# Fitting a helical minibinder to a DUF47 protein

The site on this DUF47 domain-containing protein from Selenomonadales poses a mixed chemical problem. Its helices display leucine, isoleucine and methionine among threonines and charged side chains, so a binder has to cover nonpolar surface while accommodating groups that would otherwise bond to water.

Target sequence: MTKLLIECTQKIIRVLELLPEISKNQDELLSLTSKVSKLESEGDHIFRSELAYLFAQVKDPIELIKWKDLLEDLEDTLDHCEKMADLLRGVVMKYA

The starting binder has 64 residues and two helices: QKISFDIPALKRYARKLSRANNALQTLEETEEDVEEYREVLREERRILDGLEFFFEEELEEEDD

Nothing here comes from an assay: the structures and all effects on binding are a model's predictions. Each design is made from the best one so far, the incumbent, and compared with it.

## 1. Gln25Glu and Glu62Ala

Binder Gln25, in the first helix, rests on target Ile6, and Glu62, late in the second, on target Tyr95. The double mutant is predicted to bind more tightly and becomes the incumbent. Both new residues keep those partners, while binder Leu10 gains target Pro20 and binder Ile3 loses target Ile22. These shifts do not clearly explain the gain.

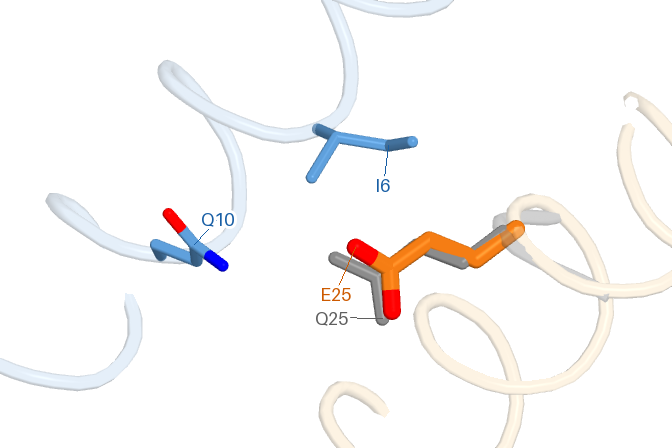
Gln25Glu beside target Ile6 and Gln10, with the old side chain gray, the new one orange and target residues blue. Dashes in these pictures mark polar contacts in a single prediction; some don't hold up in repeat predictions, and the text doesn't count them.

## 2. Ala14Ile

Ala14, in the binder's first helix, touches target Leu16. Isoleucine here is predicted to be harmless, and the incumbent stays. The larger side chain also reaches target Glu17, so there seems to be room but little reward for filling it.

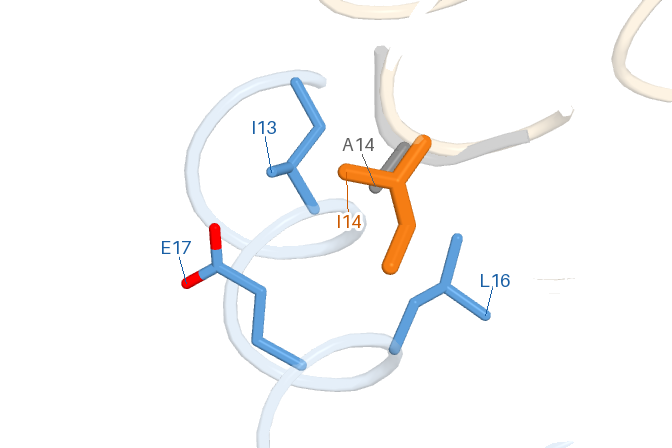
Ala14Ile with target Ile13, Leu16 and Glu17.

## 3. Phe5Leu, Leu24Phe and Leu48Phe

Phe5, in the binder's opening loop, covers target Leu19 and Val91. Binder Leu24 meets target Leu5, and Leu48 lies against target His80, Cys81 and Met84. This design is predicted to bind more weakly and is dropped. Both new rings touch more of the target, but binder residue 5 loses Val91 and binder Arg45 loses its salt bridge to target Asp76. The added bulk may displace neighboring interactions.

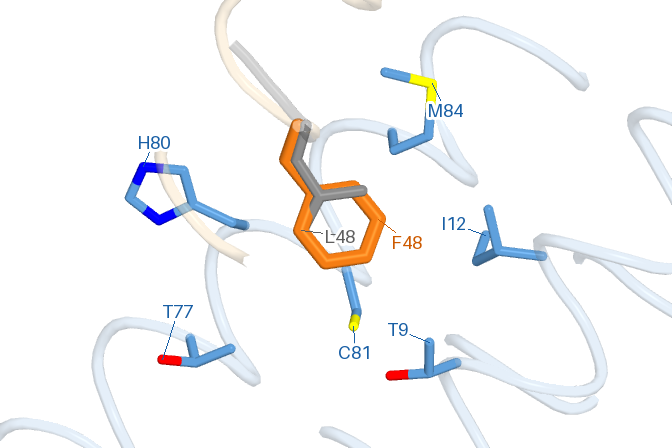
Leu48Phe among target residues including Ile12, His80, Cys81 and Met84.

## 4. Gln1Ile, Ser18Ile, Glu25Trp and Arg45Tyr

Binder Gln1 grazes target Lys94 and Tyr95, Ser18 grazes target Ile13, and Glu25 touches target Ile6. Binder Arg45 forms salt bridges with target Asp73 and Asp76 and hydrogen bonds to Thr77 and the Asp73 backbone. The set is predicted to be very harmful. Tyr45 lies against Asp76 and His80 with none of those polar bonds, a likely cost, although the other mutations may contribute.

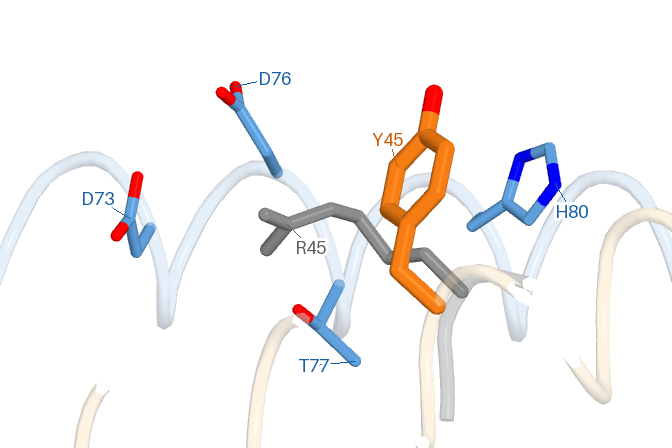
Arg45Tyr with target Asp73, Asp76, Thr77 and His80.

## 5. Gln1Asn and Asn21Ser

Binder Gln1 only brushes the target's far end, whereas Asn21 contacts target Ile6 and Thr9 and hydrogen bonds to the Ile6 backbone. Predicted binding is about the same, so neither mutation is kept. Ser21 stays against Thr9 and bonds to target Gln10, perhaps trading one hydrogen bond for a comparable one.

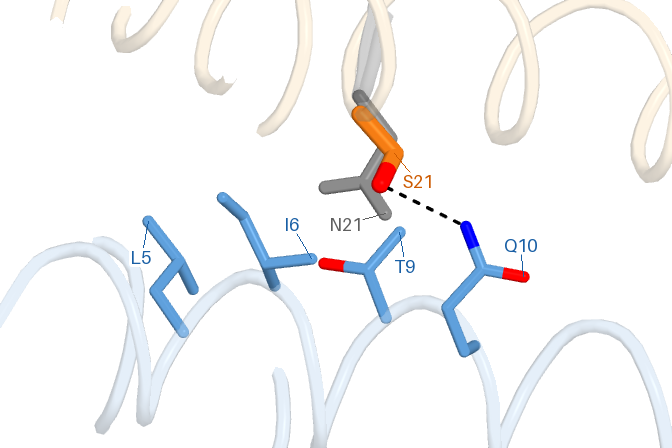
Asn21Ser with target Leu5, Ile6, Thr9 and Gln10.

## 6. Gln1Tyr

This mutation replaces only binder Gln1, which sits loosely by target Lys94 and Tyr95. It is predicted to be harmful. The tyrosine finds no stable partner, binder Leu17 and Asn21 lose their packing against target Thr9, and binder Arg45 loses its bridge to target Asp76. The local contacts do not explain these distant changes.

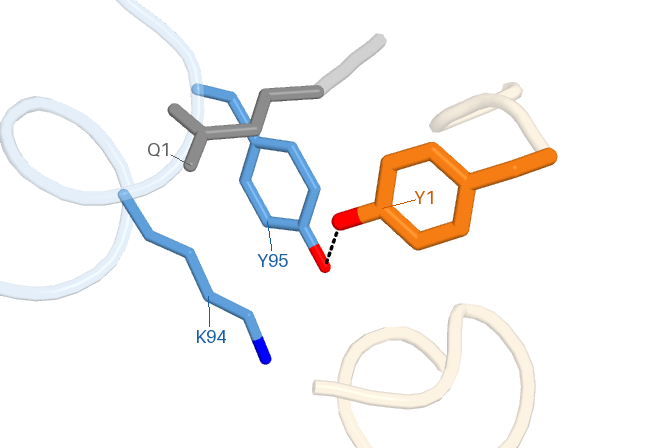
Gln1Tyr with target Lys94 and Tyr95, the old binder overlaid on the new pose.

## 7. Phe5Tyr, Leu51Tyr and Ala62Leu

Binder Phe5 touches target Leu19 and Val91, Leu51 sits between target Leu16 and Met84, and Ala62 meets target Tyr95. The design is predicted to bind much more weakly. Tyr5 has no lasting contact, Tyr51 keeps the leucine's partners, and Leu62 shifts to target Lys94. Hydroxyl groups are costly to bury without a partner, which may make both tyrosines poor matches for this nonpolar patch.

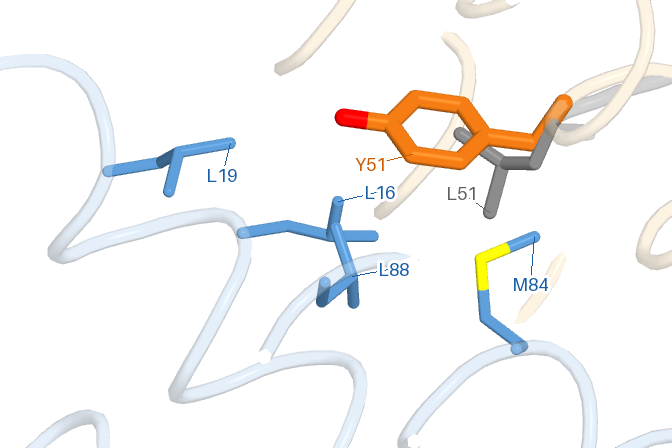
Leu51Tyr with target Leu16, Leu19, Met84 and Leu88.

## 8. Leu24Tyr

Leu24, in the binder's first helix, leans on target Leu5. With tyrosine there, the binder is predicted to bind more weakly. The ring adds target Thr2 and Ile6, but binder Glu28 and Glu25 lose those same partners, and binder Glu31 approaches the like charge of target Glu63. An aromatic ring may be too bulky here, consistent with design 3.

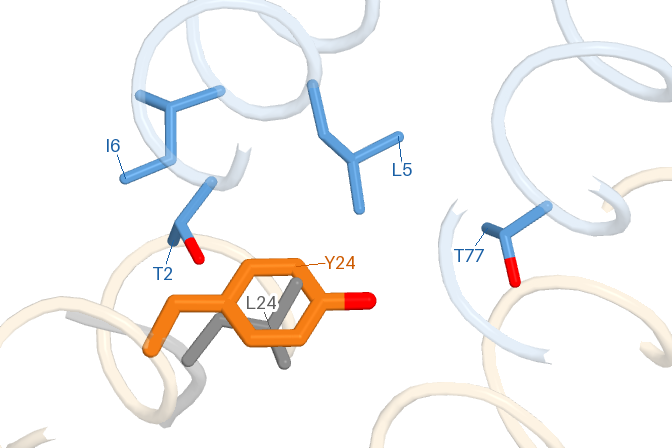
Leu24Tyr with target Thr2, Leu5, Ile6 and Thr77.

## 9. Glu44Gln

Glu44, in the binder's second helix, hydrogen bonds to target Thr9. The neutral amide is predicted to be harmless but no improvement. Gln44 gives up that bond and rests against target Thr77, suggesting that neither the charge nor the bond is essential.

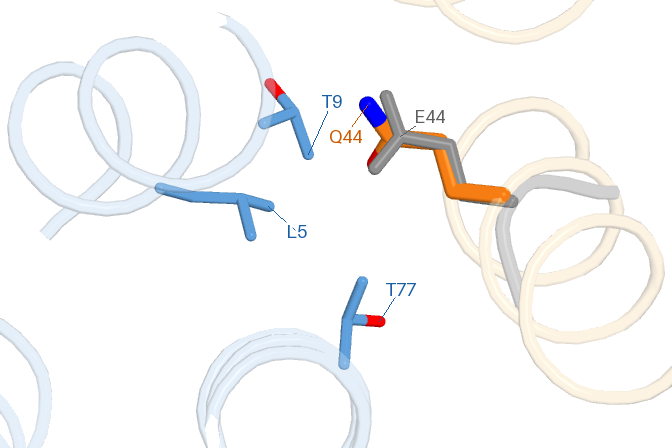
Glu44Gln with target Leu5, Thr9 and Thr77.

## 10. Leu17Val, Arg45Ile, Phe55Pro and Ala62Thr

Binder Leu17 touches target Thr9 and Ile13, Arg45 bridges target Asp73 and Asp76, and Ala62 meets target Tyr95. Binder Phe55 spans target Leu16, Leu19, Met84, Leu87 and Leu88. Together the mutations are predicted to be very harmful. The binder cannot be placed reliably, so its new contacts are unknown. Proline lacks the backbone NH that a helix uses and isoleucine cannot form salt bridges, making both plausible causes.

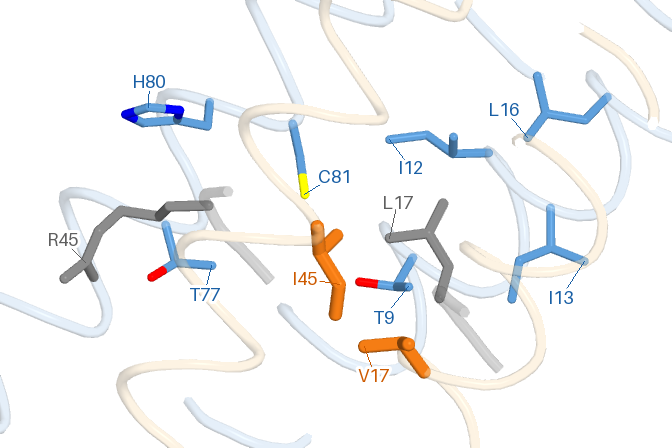
Arg45Ile and Leu17Val overlaid on the earlier design's pose, near target Thr9, Ile13, Thr77 and His80.

## 11. Ile7Arg, Glu28Gly and Glu31Gly

Binder Ile7 touches target Pro20 and Glu28 touches target Thr2, while Glu31, in the binder's connecting loop, has no regular partner. Predicted binding is essentially unchanged, and the incumbent stands. Arg7 keeps Pro20 and adds a salt bridge to target Glu21, while neither glycine holds a contact. The bridge may be worth little, or the flexible glycines may offset it.

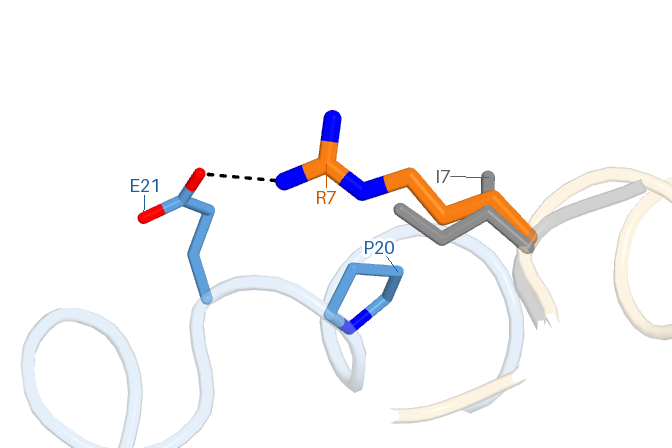
Ile7Arg with target Pro20 and Glu21.

## 12. Lys2Ser, Ile7Arg, Asn21Ser and Glu44Ile

Binder Lys2 has no stable partner, and Ile7 touches target Pro20. Binder Asn21 and Glu44 hydrogen bond to the target's Ile6 backbone and Thr9, respectively. The design is predicted to bind more tightly, and all four mutations carry forward.

Ile44 lies against target Thr9 and Thr77, Ser21 now bonds to Thr9, Arg7 pairs with target Glu21, and Ser2 skims target Tyr95. Threonine offers both a methyl and a hydroxyl, so isoleucine and serine may satisfy it together without burying a charge. No mutation can be credited alone.

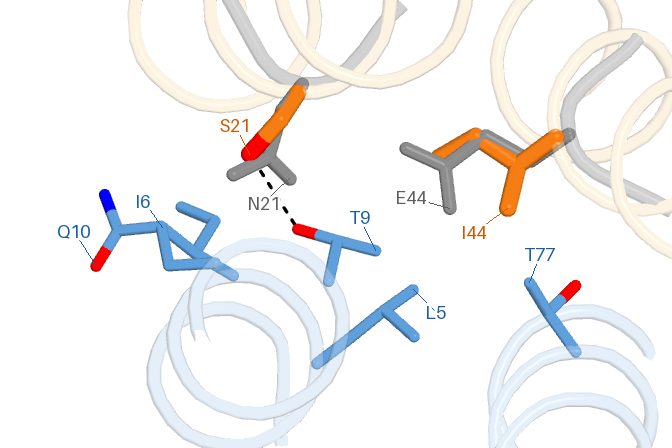
Asn21Ser and Glu44Ile with target Leu5, Ile6, Thr9, Gln10 and Thr77.

## 13. Phe55Ile

Phe55, in the binder's second helix, reaches target Leu16 and Leu19 on one helix and Met84, Leu87 and Leu88 on another. Isoleucine is predicted to be helpful and joins the incumbent. Ile55 keeps only Leu87 and Leu88, while binder Leu10 picks up Leu19. A smaller side chain may let the surrounding helices settle better, even though it touches less itself.

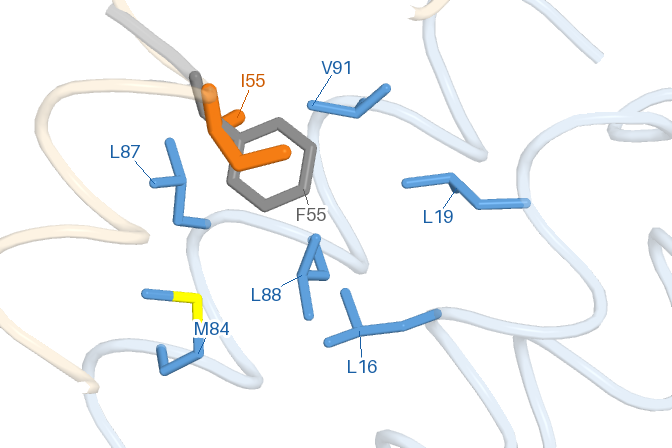
Phe55Ile with target Leu16, Leu19, Met84, Leu87, Leu88 and Val91.

## 14. Ala14Ile, Tyr37Glu and Glu52Ala

Binder Ala14 touches target Leu16, and Glu52 touches target Leu87. Binder Tyr37 hydrogen bonds to target Thr2 and covers Leu70 and Leu74. This combination is predicted to bind more tightly and becomes the incumbent. Ile14 adds target Glu17, Glu37 retains the Thr2 bond and Leu70, and Ala52 makes only glancing contact. Ala14Ile alone is neutral in design 2, so the gain probably involves the other mutations or the changed background.

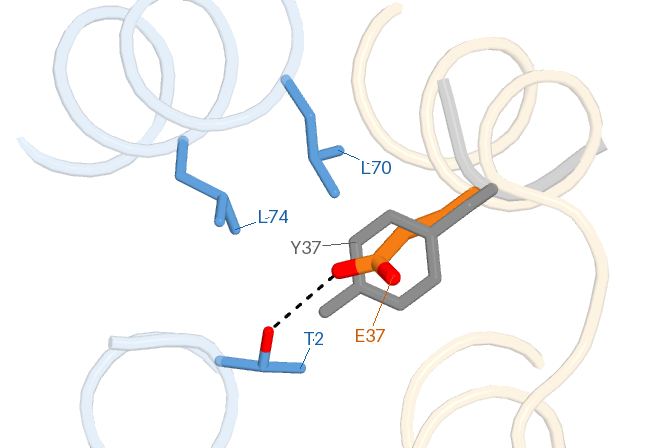
Tyr37Glu with target Thr2, Leu70 and Leu74.

## 15. Glu28Asp

Glu28, late in the binder's first helix, lies against target Thr2 and Lys3. Shortening it is predicted to be harmless, and the incumbent keeps glutamate. Asp28 forms a salt bridge with Lys3, but at the edge of the interface, competing water probably limits its value.

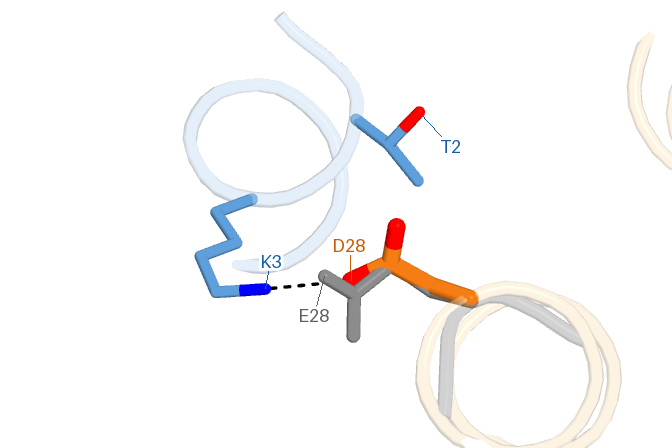
Glu28Asp with target Thr2 and Lys3.

## 16. Ile3Glu, Leu17Gln and Leu24Lys

Binder Ile3 touches target Tyr95, Leu17 covers target Thr9, Ile12 and Ile13, and Leu24 covers target Thr2, Leu5 and Ile6. The triple mutant is predicted to bind much more weakly. Glu3 and Gln17 scarcely reach the target, and Lys24 keeps Thr2 but exchanges its other partners for target Leu74. Polar side chains probably forfeit the benefit of burying these nonpolar surfaces.

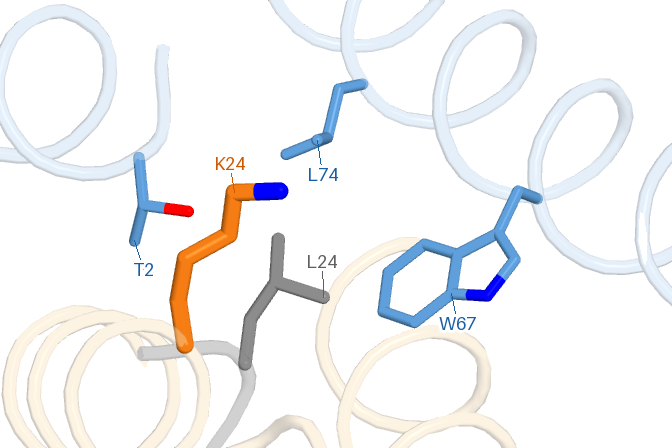
Leu24Lys with target Thr2, Trp67 and Leu74, the old binder overlaid on the new pose.

## 17. Glu28Gln and Ile55Tyr

Binder Glu28 touches target Thr2 and Lys3, and Ile55 now meets target Met84, Leu87 and Leu88. The pair is predicted to be very harmful. Gln28 keeps its partners, while Tyr55 spreads onto target Leu16, Leu19 and Val91. Binder Leu10 loses Leu16, and binder Arg7 its bridge to target Glu21. Since position 28 tolerates other changes, crowding by the ring is the likelier cause, in line with design 13.

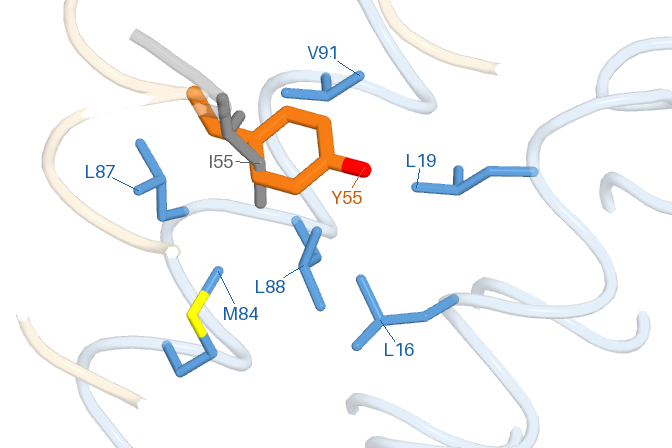
Ile55Tyr with target Leu16, Leu19, Met84, Leu87, Leu88 and Val91.

## The final design and what the target favors

Design 14 is the best overall and is predicted to bind much more tightly than the start. It carries Lys2Ser, Ile7Arg, Ala14Ile, Asn21Ser, Gln25Glu, Tyr37Glu, Glu44Ile, Glu52Ala, Phe55Ile and Glu62Ala.

Final sequence: QSISFDRPALKRYIRKLSRASNALETLEETEEDVEEEREVLREIRRILDGLAFFIEEELEEADD

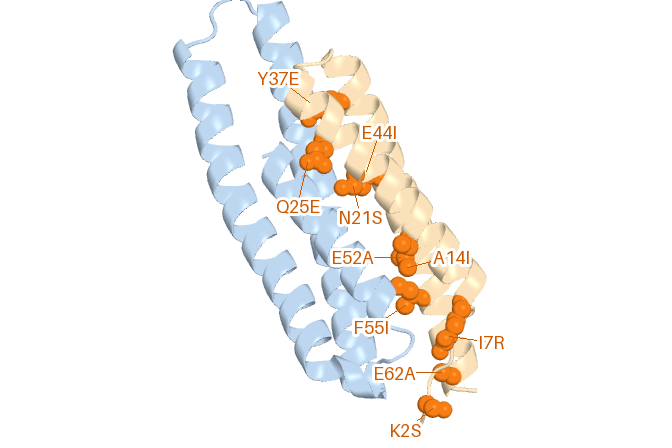
The final complex, with the target pale blue, the binder pale orange and side chains that differ from the start as orange spheres.

The predictions favor an aliphatic binding face. Binder Leu17 and Leu24 cover the target's first helix, while Leu41, Ile44, Leu48, Leu51, Ile55 and Leu59 follow the target from Asp73 to Tyr95. Single mutations support leucine over tyrosine at 24 and isoleucine over phenylalanine at 55. The other preferences on this face, and that for Phe5 in the binder's loop, rest on combined mutations, and Leu41 and Leu59 are untested.

The favored designs also match the target's polar groups. Binder Arg45 and the untested Arg38 pair with the acidic stretch of target Asp69, Asp73 and Asp76, and binder positions 21 and 37 supply hydrogen bonds near target Thr9 and Thr2. Extra salt bridges at the rim show no clear predicted benefit.

The predictions argue against new aromatic rings in the aliphatic face, polar replacements for its leucines, proline within a helix and the loss of Arg45. On this target, they favor side chains that fit beside their neighbors over larger ones that touch more residues.